# Side-chain changes in a nanobody designed against a PaaI family thioesterase

Target, a PaaI family thioesterase from Alphaproteobacteria: MTNEEFVDLLNRHPQPCATTLGQTLITVDQEAGRALSTFVAKPEFCHSKIIVQGGFLTGMVDTVMTQALFAIMGLDFVVPTLELKVSFLAPANPGILRGEGEVLRHGKHIAFLEGTLFNEGGAKLVRASATVRIFPKPPRN

Starting nanobody binder, numbered sequentially along the chain: DVQLQASGGGSVQAGGSLRLSCVASQNISIFKWMGWYRQVPGSQRERVALIYGKGTIYAGSVEGRFTISRDNAKNSIYLQMNNLKPEDSAVYYCRALSYYDYWGQGTQVTVSS

Co-folded model of the target and the binder:
């Protein structure tokens, strides 16, 4: 499966949380374990007039990091997050955000991920790291 | 491939109104979001308005004056621009995202004092 075919597959079948976060996968690198996504930071995500609550940004960066893992491993896995550390570097406003995710290291059972969110102008908003568990999906047939 | 055609620009006095149209070559339901951007020569394009599902986002400088809307039957989005100001003068571009990031050709809006 090419990188472009993988992107197409995921965008045709978004997870419900990806729909809520306005996520669109833009590119992947299946060899390096990287993903680039955009998100719609909606006004409803704000805790004040124009400042997006950190929890929604956390969900965005978590999603793109796990997409980087799916890019390198494929989709026959469940990858629950065990630990997620998020540093909030600047306030985010409603609009289009960009997220980059990367697999730092993975084995059969555990992966270490990192990610960054940017505003539309390219300023860093969030830096994150995660540890996730890896389980095979149950067989269907 | 997808093509976007923007139209409806023109010259208007301050306080006037214009309505921009953007027609897609395919059913616009395939897009995650669509929007309007504008650019003054020598500057980067700035986002003016965004529509995603039933929700909208506006730049602070146009909020209350501009309205983005969508007509799925006509494969179109619109930008109703009221109470225009000279600082609204720019080339306006429509944009849409699906698998790829699509841009229309610009339409010039000129607002004179």

All structures and changes in binding were predicted by computation, and none was checked by measurement.

1. The first step combined Y52N and R95L. In the binder, Y52 of CDR2 lay against target V40 and K42, while R95 of CDR3 formed a salt bridge with target E120. Predicted recognition was far poorer than for the starting design, which was retained. The variant could not be placed reliably on the target. Losing the ring, the charge or both may have been responsible.

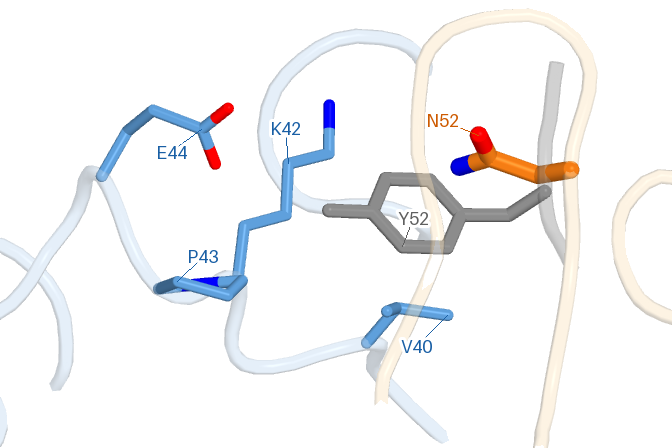
Y52N overlaid on the earlier pose near target V40, K42, P43 and E44, with the old side chain gray, the new one orange and target residues blue. Here and below, any dashes link polar atoms that lie close in one sampled model; the text goes by what most predictions agree on, which may be fewer bonds.

2. Y52F and R95H altered the same packing residue and salt-bridge partner. Together they greatly weakened predicted binding, and no dependable pose emerged. Keeping a ring at 52 was therefore insufficient alongside histidine, which is shorter than arginine and mostly uncharged.

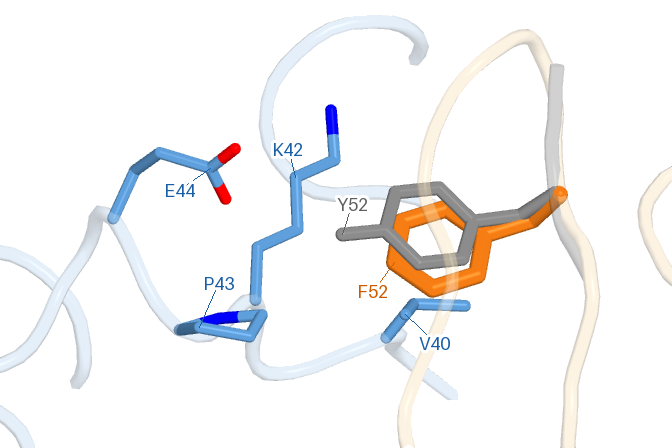
Y52F overlaid on the earlier pose near target V40, K42, P43 and E44.

3. Y52K was paired with I57Y, also in CDR2, where isoleucine had rested on target P43 and P94. Binding was expected to fall far below that of the starting design. The pose was again uncertain. Lysine may have been repelled by target K42, or tyrosine may have been too bulky for the prolines.

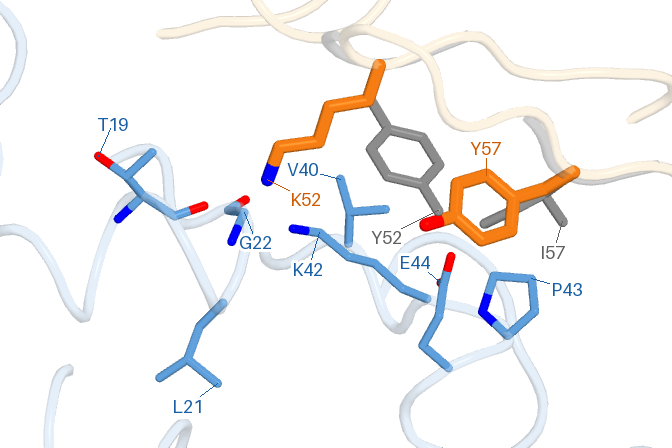
Y52K and I57Y overlaid on the earlier pose, with target residues including V40, K42 and P43.

4. K54G replaced a CDR2 residue with no lasting target contact, and L97F enlarged a CDR3 residue that touched target T24. The modeled complex suggested much tighter binding, and this became the best design so far. G54 made no steady contact, while F97 reached both T24 and I26. Binder W33 lost its contact with target V40, as did binder Y99 with target R12. The ring plausibly covered the target strand more fully, although neither change was tested alone.

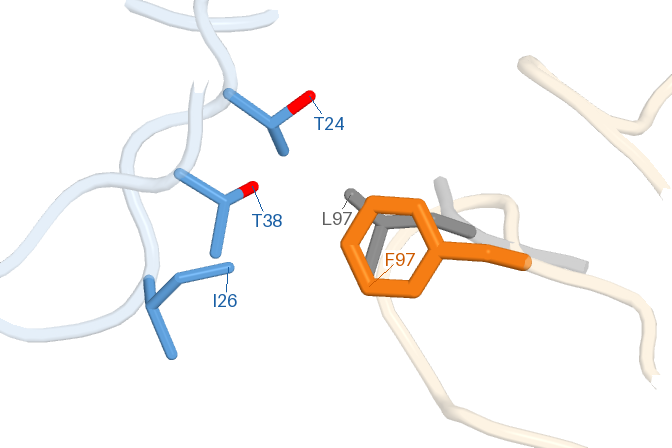
L97F beside target T24, I26 and T38.

5. Y100R changed a CDR3 residue that had no steady contact with the target. The variant was modeled as a stronger binder and was carried forward. R100 also lacked a steady partner, so the contacts did not explain the gain.

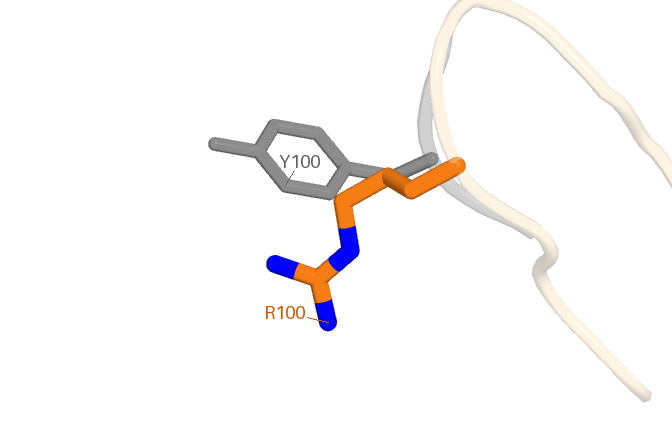
Y100R, with no target residue near enough to be drawn.

6. Y52F, now alone, removed the hydroxyl from the ring lying against target V40 and K42. Predicted recognition was poorer than in the best design so far, and tyrosine stayed. F52 touched the same two residues. The hydroxyl apparently contributed something, although no hydrogen bond to the target was identified.

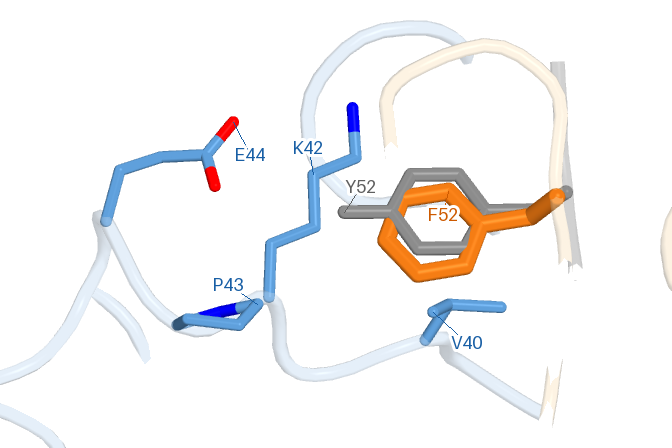
Y52F beside target V40, K42, P43 and E44.

7. Y52R exchanged that ring for a long, positively charged side chain. It sharply weakened predicted binding and was discarded. No reliable pose was found. Arginine probably packed less well on target V40 and brought a like charge close to K42.

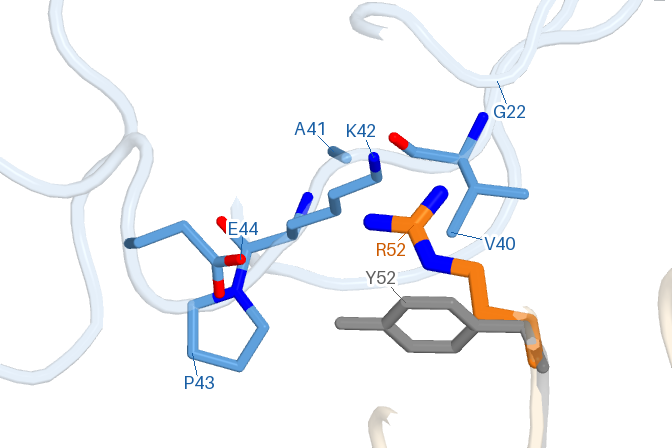
Y52R overlaid on the earlier pose, with target residues including V40, K42 and E44.

8. F97R and Y99H changed two CDR3 rings: F97 had covered target T24 and I26, and Y99 had touched N11 and T24. Binding was expected to decrease steeply relative to the best design so far. The variant had no trustworthy pose and was set aside. Lost packing along the strand was a plausible cause, but the two effects could not be separated.

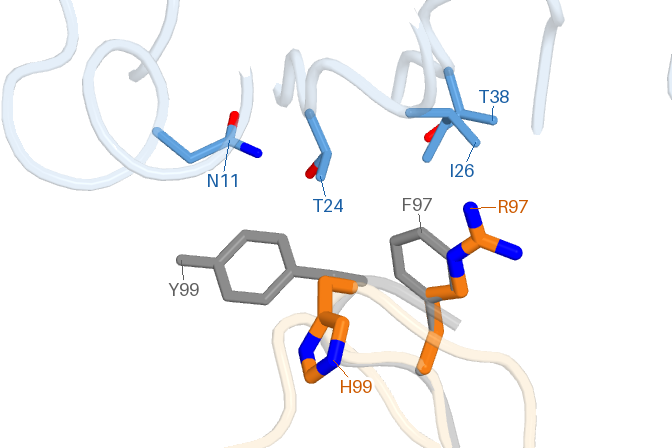
F97R and Y99H overlaid on the earlier pose near target N11, T24, I26 and T38.

9. F97D put a short, acidic side chain in place of the ring over target T24 and I26. The model suggested looser binding, so F97 was kept. D97 touched T24 and formed a hydrogen bond with it but did not reach I26. Binder W33 regained target V40, while binder Y99 lost T24. The new polar bond apparently did not repay the lost nonpolar packing.

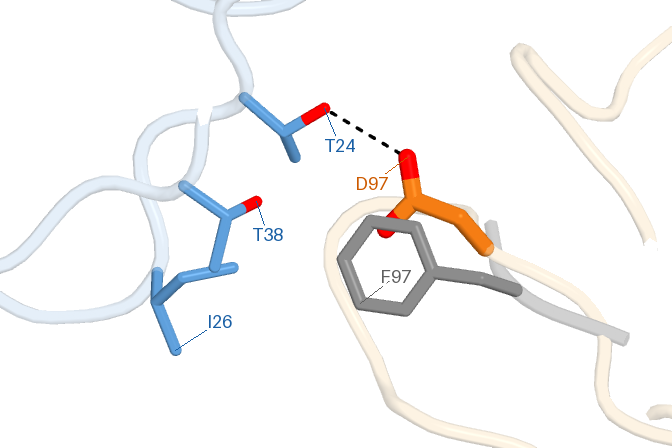
F97D beside target T24, I26 and T38.

10. R95V replaced a salt-bridge partner of target E120, and S98Y enlarged a CDR3 residue that only grazed target T24. The variant was modeled as a weaker binder and was not retained. Neither new side chain held a steady contact. Binder Y99 left T24 and instead packed against target D8 and formed a hydrogen bond with it. The missing salt bridge was a likely cost, though S98Y may have contributed.

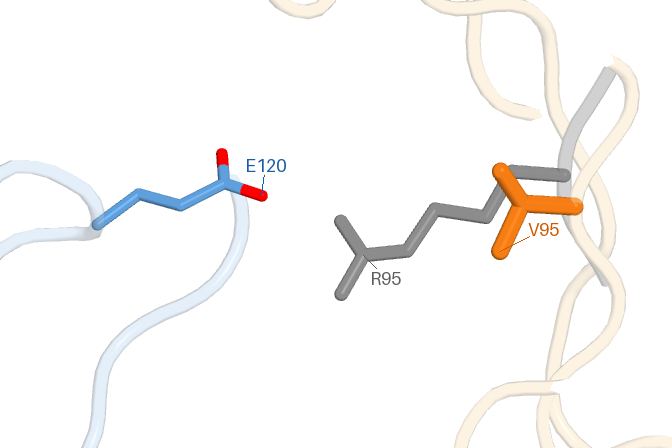
R95V beside target E120.

11. W33M altered the CDR1 residue resting on target I96. Predicted recognition was far poorer than in the best design so far, and W33 stayed. The complex could not be modeled with confidence. Flexible methionine, though also nonpolar, probably could not replace the broad, rigid face of tryptophan.

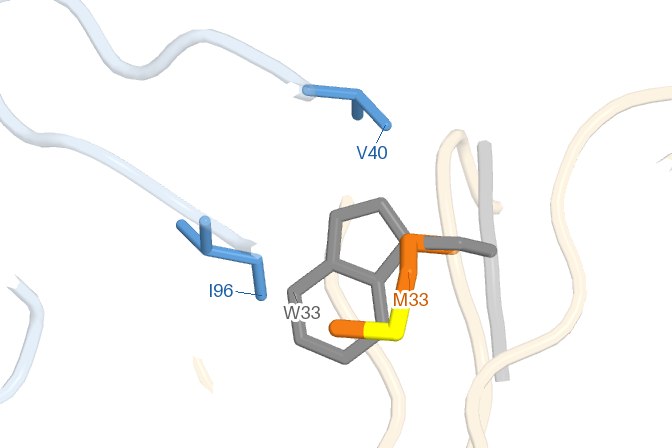
W33M beside target V40 and I96.

12. Y99R replaced the CDR3 ring that touched target N11 and T24. It improved predicted binding and gave a new best design so far. R99 formed salt bridges with target E4 and D8, packed against V7, T24 and I26, and donated a hydrogen bond to the I26 backbone. Arginine seemed to suit this meeting of helix and strand, offering charge to the acidic helix and length to reach across the adjacent surface.

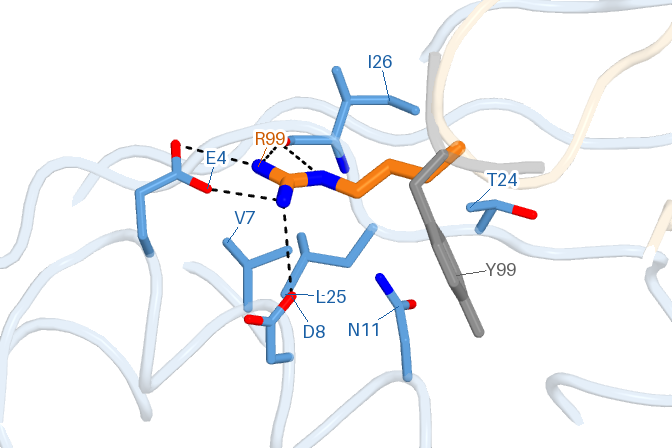
Y99R among target residues including E4, V7, D8, T24 and I26.

13. Y52S put a small polar residue in place of the tyrosine against target V40 and K42. Binding was expected to decrease greatly, and the change was dropped. No convincing pose remained. A hydroxyl without the ring presumably had too little reach and packing surface.

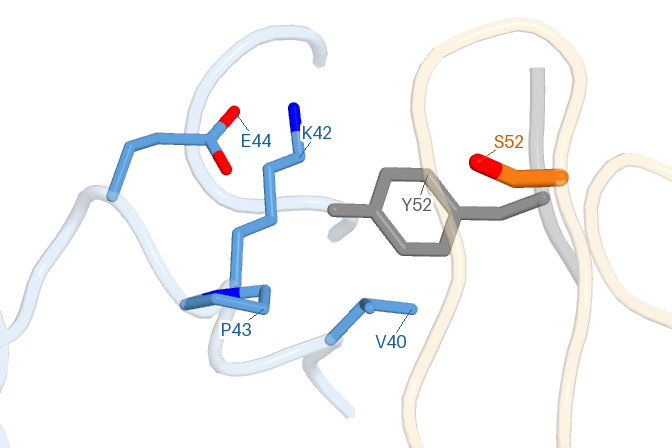
Y52S overlaid on the earlier pose near target V40, K42, P43 and E44.

14. Y52I presented a branched, nonpolar side chain to the same two target residues. The modeled complex suggested much looser binding, so the best design so far stood. I52 kept V40 but lost K42, and binder R99 no longer packed on target T24 or I26. Nonpolar character alone seemed insufficient, perhaps because a flat ring fitted better along the lysine's carbon chain.

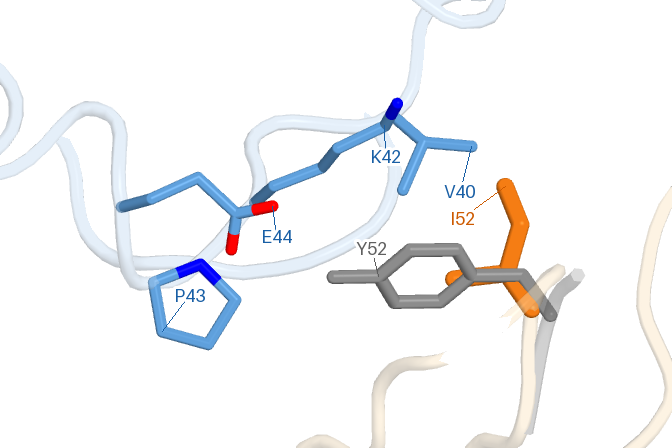
Y52I beside target V40, K42, P43 and E44.

15. Y52W offered target V40 and K42 a larger ring system. The variant was modeled as a far weaker binder and was rejected. W52 kept both contacts and added target P43, so lost contacts did not explain the result. Together with the other replacements, this suggested a site sensitive to tyrosine's particular shape and hydroxyl.

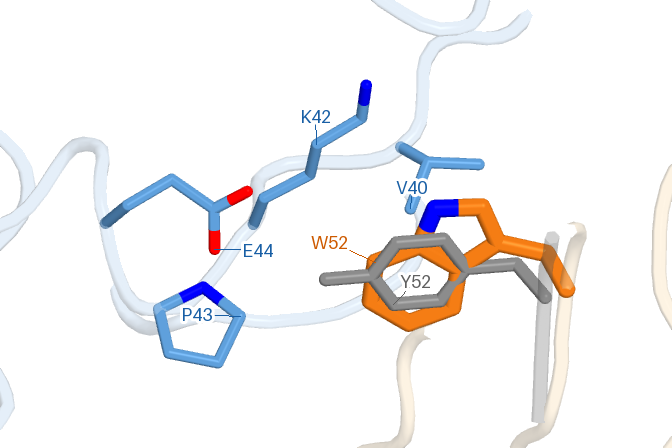
Y52W beside target V40, K42, P43 and E44.

16. I57L changed the residue on target P43 and P94, while R99K changed the one linking target E4 and D8 with V7, T24 and I26. Predicted recognition was poorer than in the best design so far, and neither change was kept. L57 held both prolines and added target G95, whereas K99 retained only the D8 salt bridge. Lysine probably could not match arginine's broad, branched end, although I57L may have shared the cost.

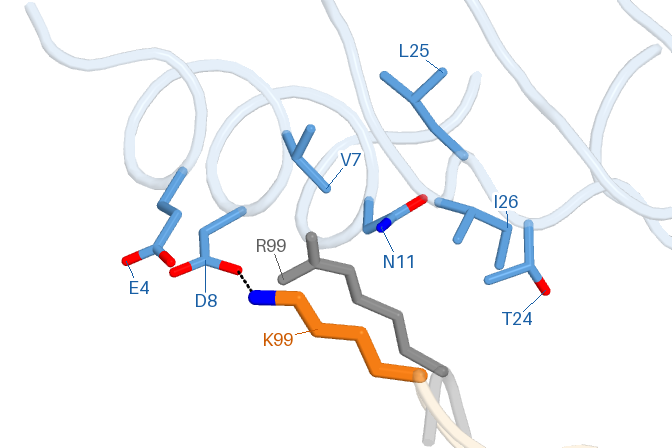
R99K among target residues including E4, V7, D8, T24 and I26.

The best design overall was that of step 12, carrying K54G, L97F, Y100R and Y99R. Its interface was modeled with confidence, and its predicted binding was far better than at the start.

Final binder: DVQLQASGGGSVQAGGSLRLSCVASQNISIFKWMGWYRQVPGSQRERVALIYGGGTIYAGSVEGRFTISRDNAKNSIYLQMNNLKPEDSAVYYCRAFSRRDYWGQGTQVTVSS

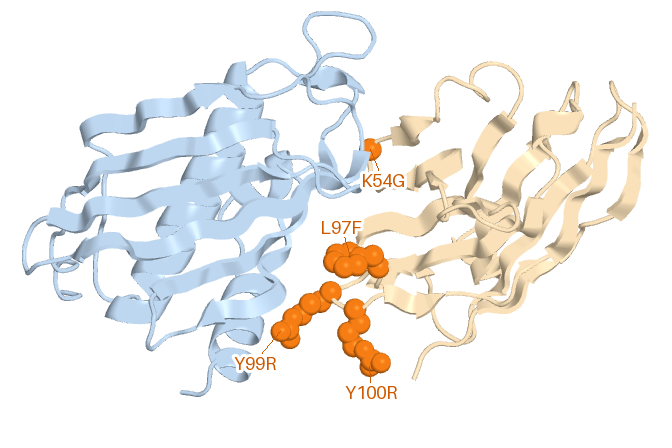
The final complex, with the target pale blue, the binder pale orange and the side chains that differed from the start as orange spheres.

Against this target, the predictions favored rings on the exposed strands: binder W33 on target I96, Y52 on V40 and K42, and F97 on T24 and I26. They also favored arginine facing the acidic residues, with binder R99 at target E4 and D8 and R95 at E120, although R95 was never changed alone. Binder I57 supplied compact nonpolar packing on target P43 and P94 and was likewise changed only in combinations.

Several supporting contacts went untested. Binder Y37 and R47, both in the framework, engaged target E120, binder L50 rested on target I96, and binder R47 and K32 formed hydrogen bonds with the backbone of target P94 and Q23, respectively. G54 and R100 were carried along without steady contacts.

The predictions disfavored every replacement tried for Y52, methionine at 33, aspartate at 97, and the paired changes that removed arginine from 95 or 99. An added contact or hydrogen bond did not by itself signal better predicted binding.